Mutations at the interface of a nanobody with a bacterial thioesterase-like protein

Target, a fluoroacetyl-CoA-specific thioesterase-like domain-containing protein: MAELKIGLSAEMMIEVTKESTAAAVGSGSLEVFATPMMIAAMEEAACNAIFDVLGKGETSVGTMVNVEHLAPTPVGGVVHVWARLVEVDGRSLTFEVGASDEAGLVGRGKHKRFIVNADRFMEKAQSRK

Starting nanobody: QVQLVETGGGLVQPGGSLRLSCTASGFTFSDYYMNWVRQAPGKGLEWLSRINKDGSDIKYADSVKGRFTISRDNAKNTLYLQMNSLQPDDTAVYFCARTPFSLFGVIAPSGSWGQGTQVTVSS

The site combines a target strand, S9 to E15, with a helical surface running from M37 to D52. The nanobody meets it mainly through CDR3. All structures here are models, and every change in binding is a prediction, not a measurement. Numbering is sequential along each chain, and residues belong to the binder unless marked as the target's.

The first design combines R98->V, F104->K and I107->M. R98 lies against target F51 and forms a salt bridge with target D52, F104 sits among target M12, I14, M37, A40 and A41, and I107 touches target M12 and M13. As a result of these mutations, predicted affinity falls sharply, and no reliable pose emerges. A lost salt bridge and a charge in a hydrophobic pocket are both plausible causes.

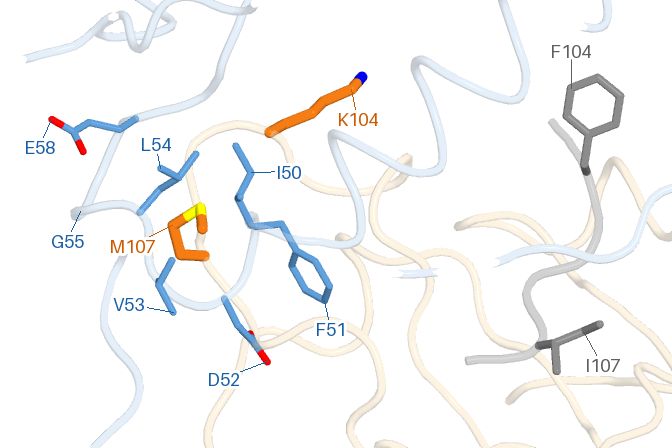
F104->K and I107->M are overlaid on the starting pose, with old side chains gray, new ones orange and target residues, including F51 and D52, blue. Throughout, dashed lines are the polar contacts of just the one model drawn; a bond that most other predictions lack is treated as absent in the text.

I107->V alone shortens the side chain touching target M12 and M13. In this variant, the modelled hold on the target is about the same, and the starting sequence remains the current lead. V107 keeps only target M12, while S112 gains a hydrogen bond to target D52 that may offset the lost packing.

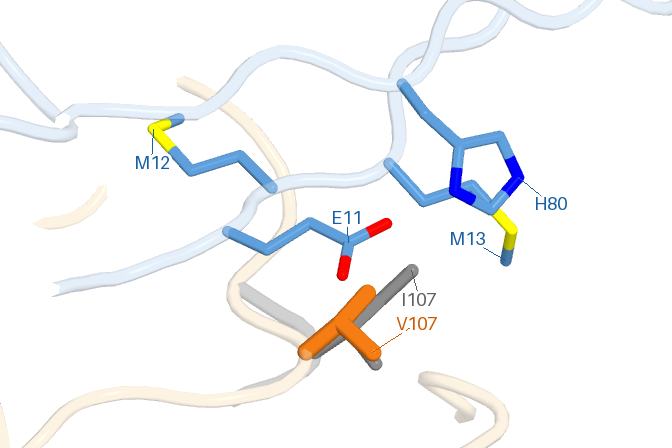
I107->V is shown with target E11, M12 and M13.

The next design carries G105->K, I107->L and P109->T. G105 only grazes target M12 and M13, against which I107 rests, and P109 grazes target A10. Predicted binding improves, and this design becomes the current lead. The pose shifts so that the backbones of K105 and L107 hydrogen-bond to those of target E15 and M13. K105 also lies against target E15 and T17, L107 reaches target V78, and D62 no longer sits near the like charge of target E15. Pairing with the strand probably helps, although no single mutation can be credited.

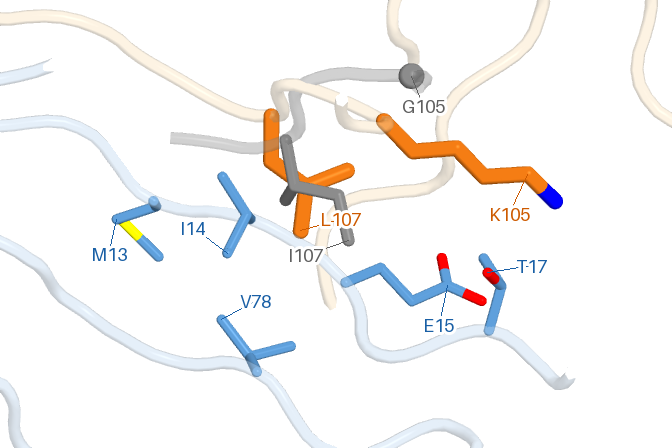
I107->L and G105->K are shown with target M13, E15, T17 and V78, the old binder overlaid on the new pose.

T99->P, F101->Y and K105->G alter a faint contact with target E44, a ring against target E44 and C47, and the lysine beside target E15, respectively. Relative to the current lead, they make the computed interaction much weaker. The binder cannot be placed reliably, perhaps because proline and glycine change the shapes the loop prefers.

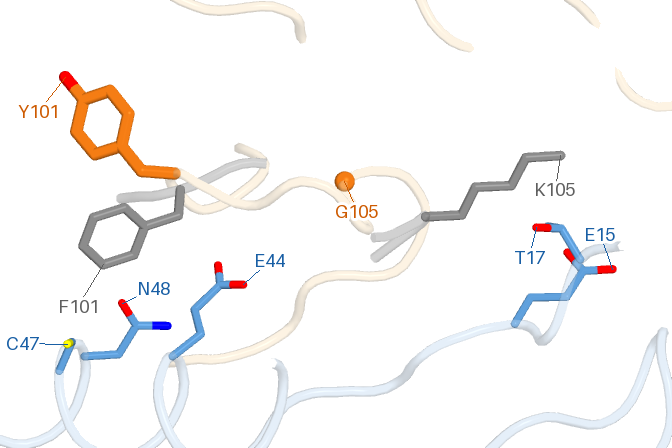
K105->G and F101->Y are shown with target E15, T17, E44 and C47.

K105->Y alone replaces the side chain lying on target E15 and T17. The design is predicted to bind less well than the current lead. Tyrosine keeps the backbone bond and the contact with target T17 but loses the packing against target E15. A flexible, positive side chain probably suits this acidic neighbor better than a ring does.

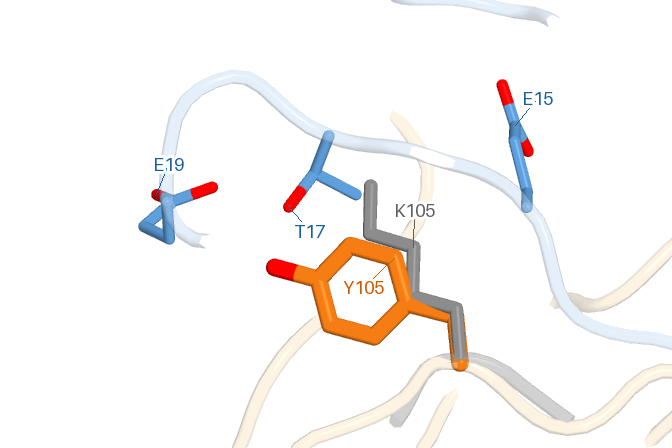
K105->Y is shown with target E15, T17 and E19.

K105->G, T109->D and S110->D all face the strand, where K105 pairs with target E15, T109 brushes target E11 and M12, and S110 bonds to the backbone of target E11. Expected affinity drops steeply as a result, with no dependable pose. Removing a positive charge while adding negative ones may be too much for this acidic surface.

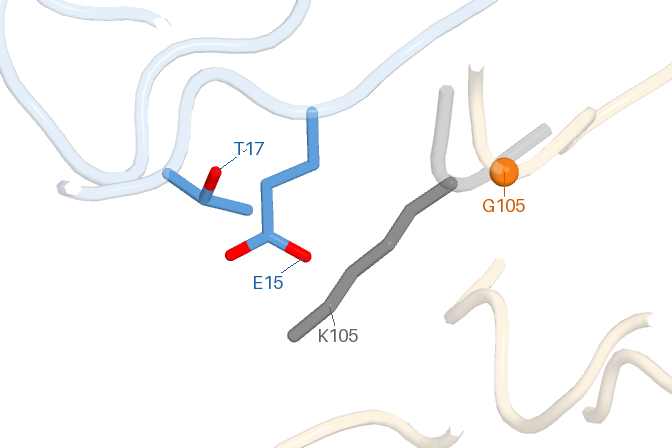
K105->G is shown with target E15 and T17.

F101->P replaces the ring resting on target E44 and C47. In this variant, the predicted hold is far weaker. The pose is uncertain, but proline removes a backbone NH and restricts the chain, which could distort the loop leading to F104.

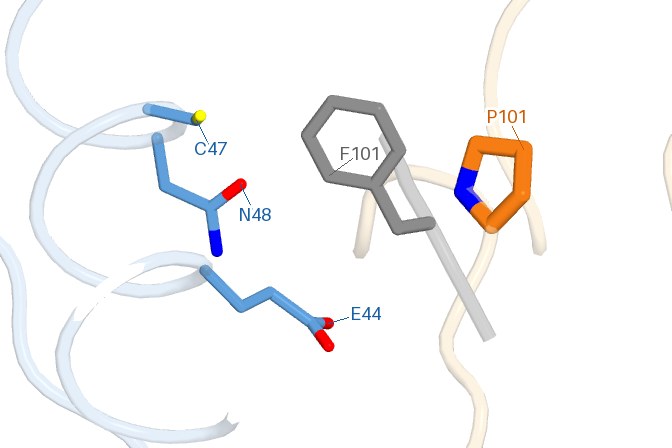
F101->P is shown with target E44, C47 and N48.

S110->D alone changes the serine that touches target E11 and bonds to its backbone. Computed binding improves, and this design becomes the current lead. D110 retains a hydrogen bond to that backbone but loses the main-chain pairing and the packing, and F101 leaves target C47. These contacts do not explain the gain.

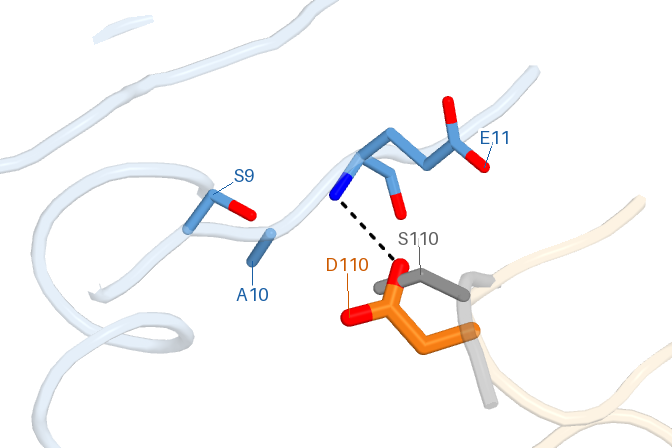
S110->D is shown with target S9, A10 and E11.

P100->R, F104->M and D110->E come together. P100 rests on target N48 and F51, F104 fills the hydrophobic pocket, and D110 bonds to target E11. Relative to the current lead, the mutations weaken the modelled interaction. R100 trades the proline's contacts for a backbone bond to target E44, M104 gains target F33 but loses target M12 and A40, and E110 keeps its bond. Y32 also loses its hydrogen bond to target D52, so the cost may be spread over several positions.

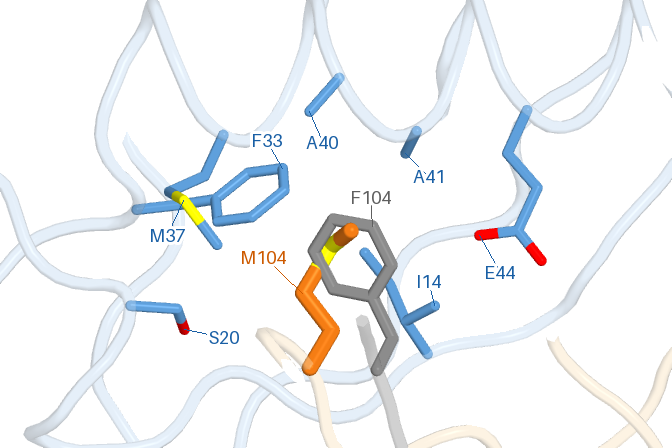
F104->M is shown with target I14, F33, M37, A40 and A41.

F104->I, L107->F and D110->L change the pocket residue, the leucine on target M13, I14 and V78, and the aspartate bonded to target E11. The prediction is far worse than for the current lead, and no pose can be trusted. Isoleucine may fill the pocket poorly, but the other mutations could matter as much.

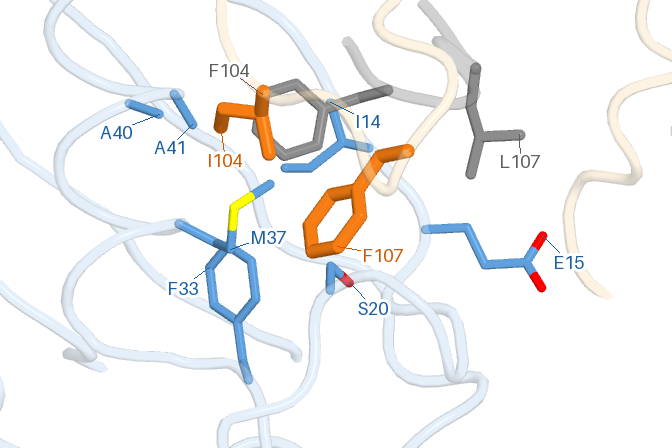
F104->I and L107->F are overlaid on the earlier pose, with target I14, E15, M37 and A41.

F27->Y and Y32->P in CDR1 accompany D110->Y. F27 skims target D52, Y32 touches target F51 and bonds to target D52, and D110 bonds to target E11. With these mutations, predicted affinity decreases greatly. The model settles on no clear pose, though proline could supply neither the ring nor the hydroxyl of Y32.

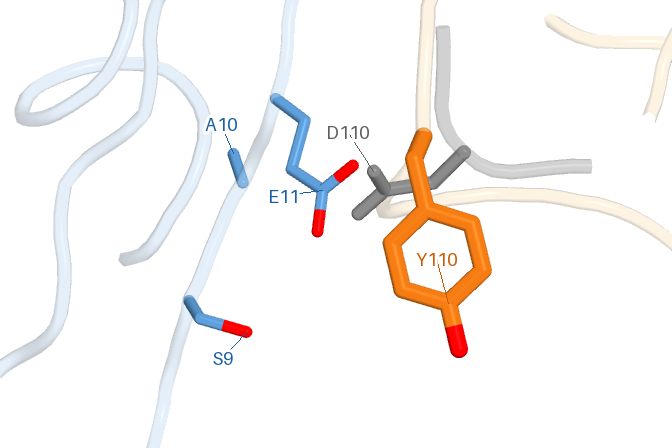
D110->Y is shown with target S9, A10 and E11.

S102->G, K105->G and T109->D replace a serine bonded to target E44, a lysine on target T17 and a threonine on target M12. In this variant, the computed hold is much weaker. G102 makes no lasting contact, G105 keeps only the backbone bond to target E15, and D109 bonds to target N48 but sits near the like charge of target E44. The R98 salt bridge and part of the F104 packing also disappear, suggesting that the whole loop is less well seated.

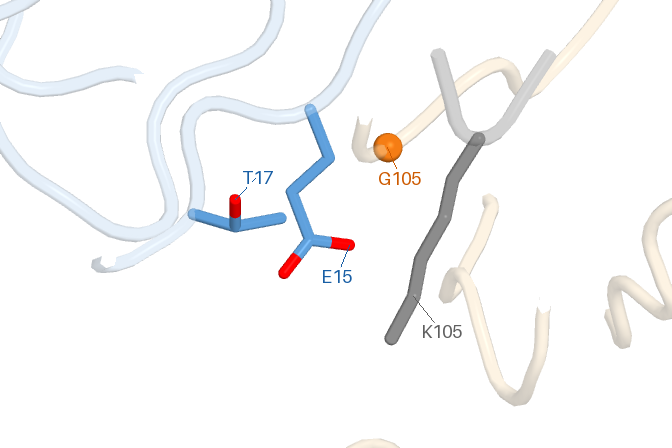
K105->G is shown beside target E15 and T17.

P100->F, L107->Q and A108->F alter the proline on target N48 and F51 and the residues that pair with and lie against target M13. Predicted binding is greatly weakened relative to the current lead. Without a credible pose, crowding by the new rings and a polar group in a hydrophobic spot are only possible explanations.

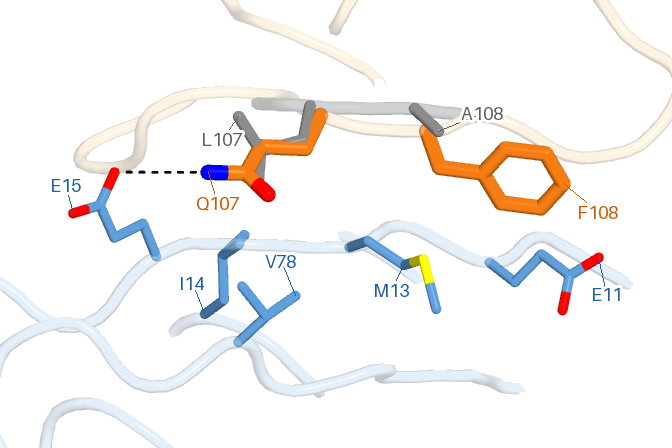
L107->Q and A108->F are shown with target M13, I14 and V78.

F101->Y, F104->M and D110->Y change a residue now only grazing target E44, the pocket residue and the partner of target E11. Together they make the expected interaction far weaker than that of the current lead, and the pose is unresolved. F104->M again appears in a weaker design, which hints that the pocket prefers phenylalanine.

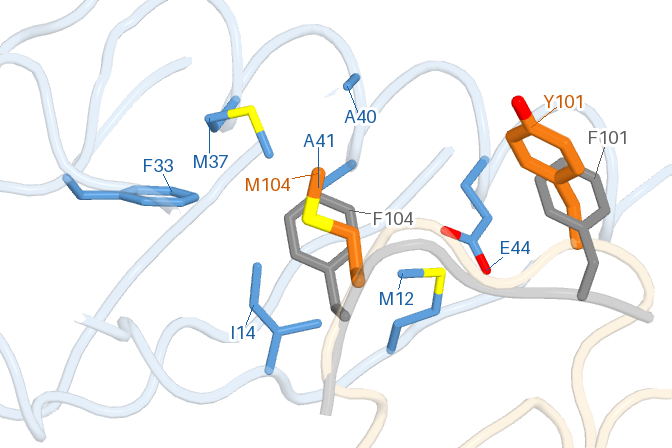
F104->M and F101->Y are shown with target I14, M37, A40 and E44.

D31->F, L107->I and D110->K come next. D31 touches target F51, L107 covers target M13, I14 and V78, and D110 bonds to target E11. The design is predicted to fare far worse than the current lead. There is no reliable structure to show which mutation is responsible.

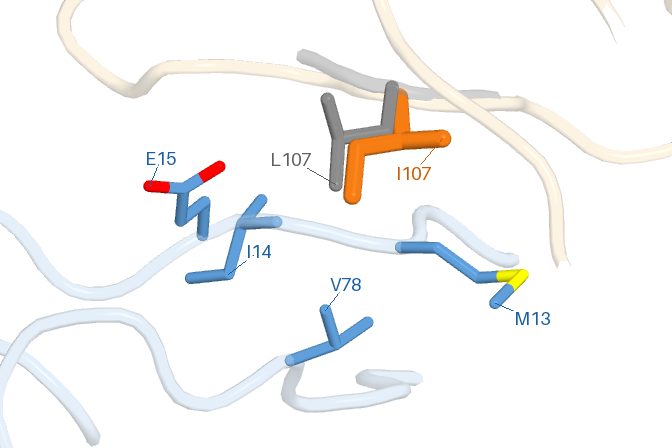
L107->I is shown with target M13, I14 and V78.

Y32->V, L103->K and L107->F replace the tyrosine at target F51 and D52, a leucine whose backbone bonds to target E44, and the leucine on the strand. Modelled affinity falls sharply as a result. V32 keeps only target F51, K103 scarcely meets target E44, and F107 keeps target M13 but loses target I14 and V78. A108 also separates from target M13, possibly because the larger neighboring ring disturbs the pairing.

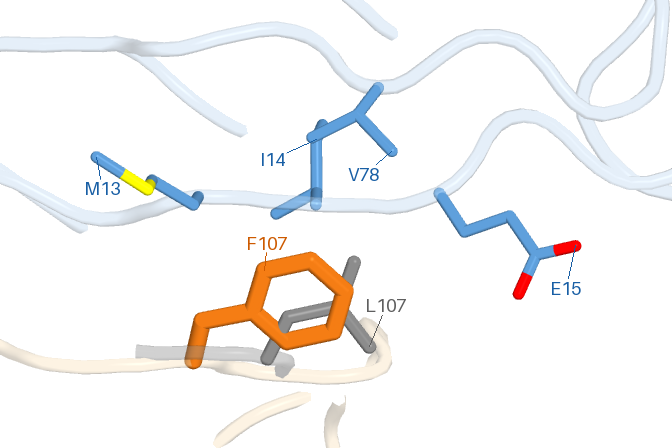
L107->F is shown with target M13, I14 and V78.

K53->R, P100->T and F101->Y change a CDR2 residue with no lasting target contact, the proline on target N48 and F51, and the ring grazing target E44. In this variant, the predicted hold is stronger, and it becomes the current lead. T100 hydrogen-bonds to target N48 while still touching target F51, and framework W113 gains contact with target M13. R53 and Y101 add no contacts, so threonine is the likeliest contributor, although it is not tested alone.

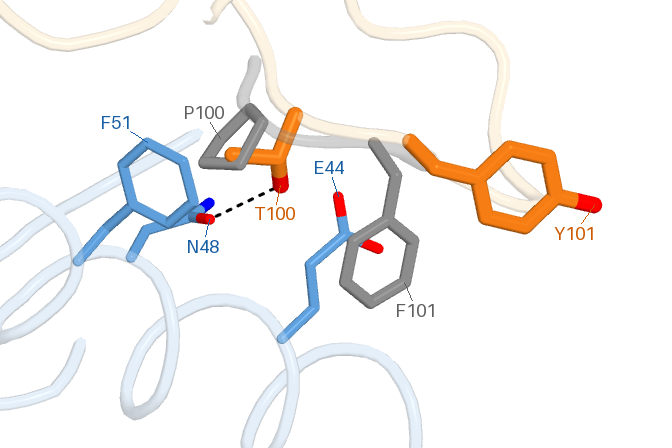
P100->T and F101->Y are shown with target E44, N48 and F51.

This design is the best overall, with a confidently modelled interface and far better predicted binding than the start. It carries K53->R, P100->T, F101->Y, G105->K, I107->L, P109->T and S110->D.

Final nanobody: QVQLVETGGGLVQPGGSLRLSCTASGFTFSDYYMNWVRQAPGKGLEWLSRINRDGSDIKYADSVKGRFTISRDNAKNTLYLQMNSLQPDDTAVYFCARTTYSLFKVLATDGSWGQGTQVTVSS

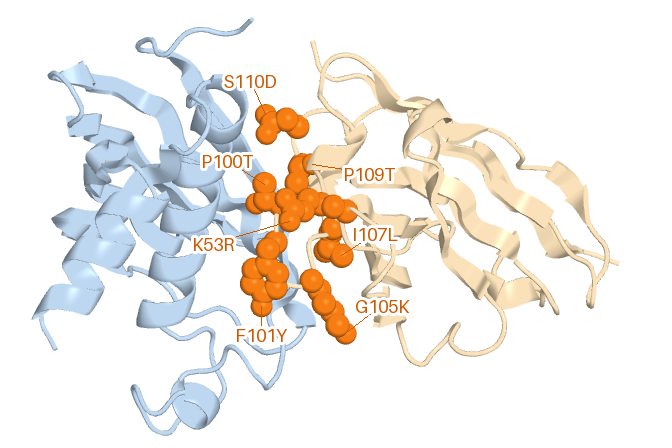
The final complex is shown with the target pale blue, the binder pale orange and side chains that differ from the start as orange spheres.

The predictions favor a CDR3 that pairs its backbone with the target strand while F104 fills the hydrophobic pocket of target I14, M37, A40 and A41. Along the strand, they favor lysine at 105 beside target E15, leucine at 107 on target M13 and V78, a small A108, an uncharged T109 on target M12, and aspartate at 110 despite the nearby charge of target E11. Along the helical surface, they favor polar partners: S102 for target E44, T100 for target N48, and Y32 and R98 for target D52, with Y32 and T100 also covering target F51.

The clearest things to avoid are proline at 101 and tyrosine at 105, each predicted to weaken binding on its own. Designs that replace F104, Y32 or L107, or return position 105 to glycine, are also disfavored, although that evidence comes only from combined mutations.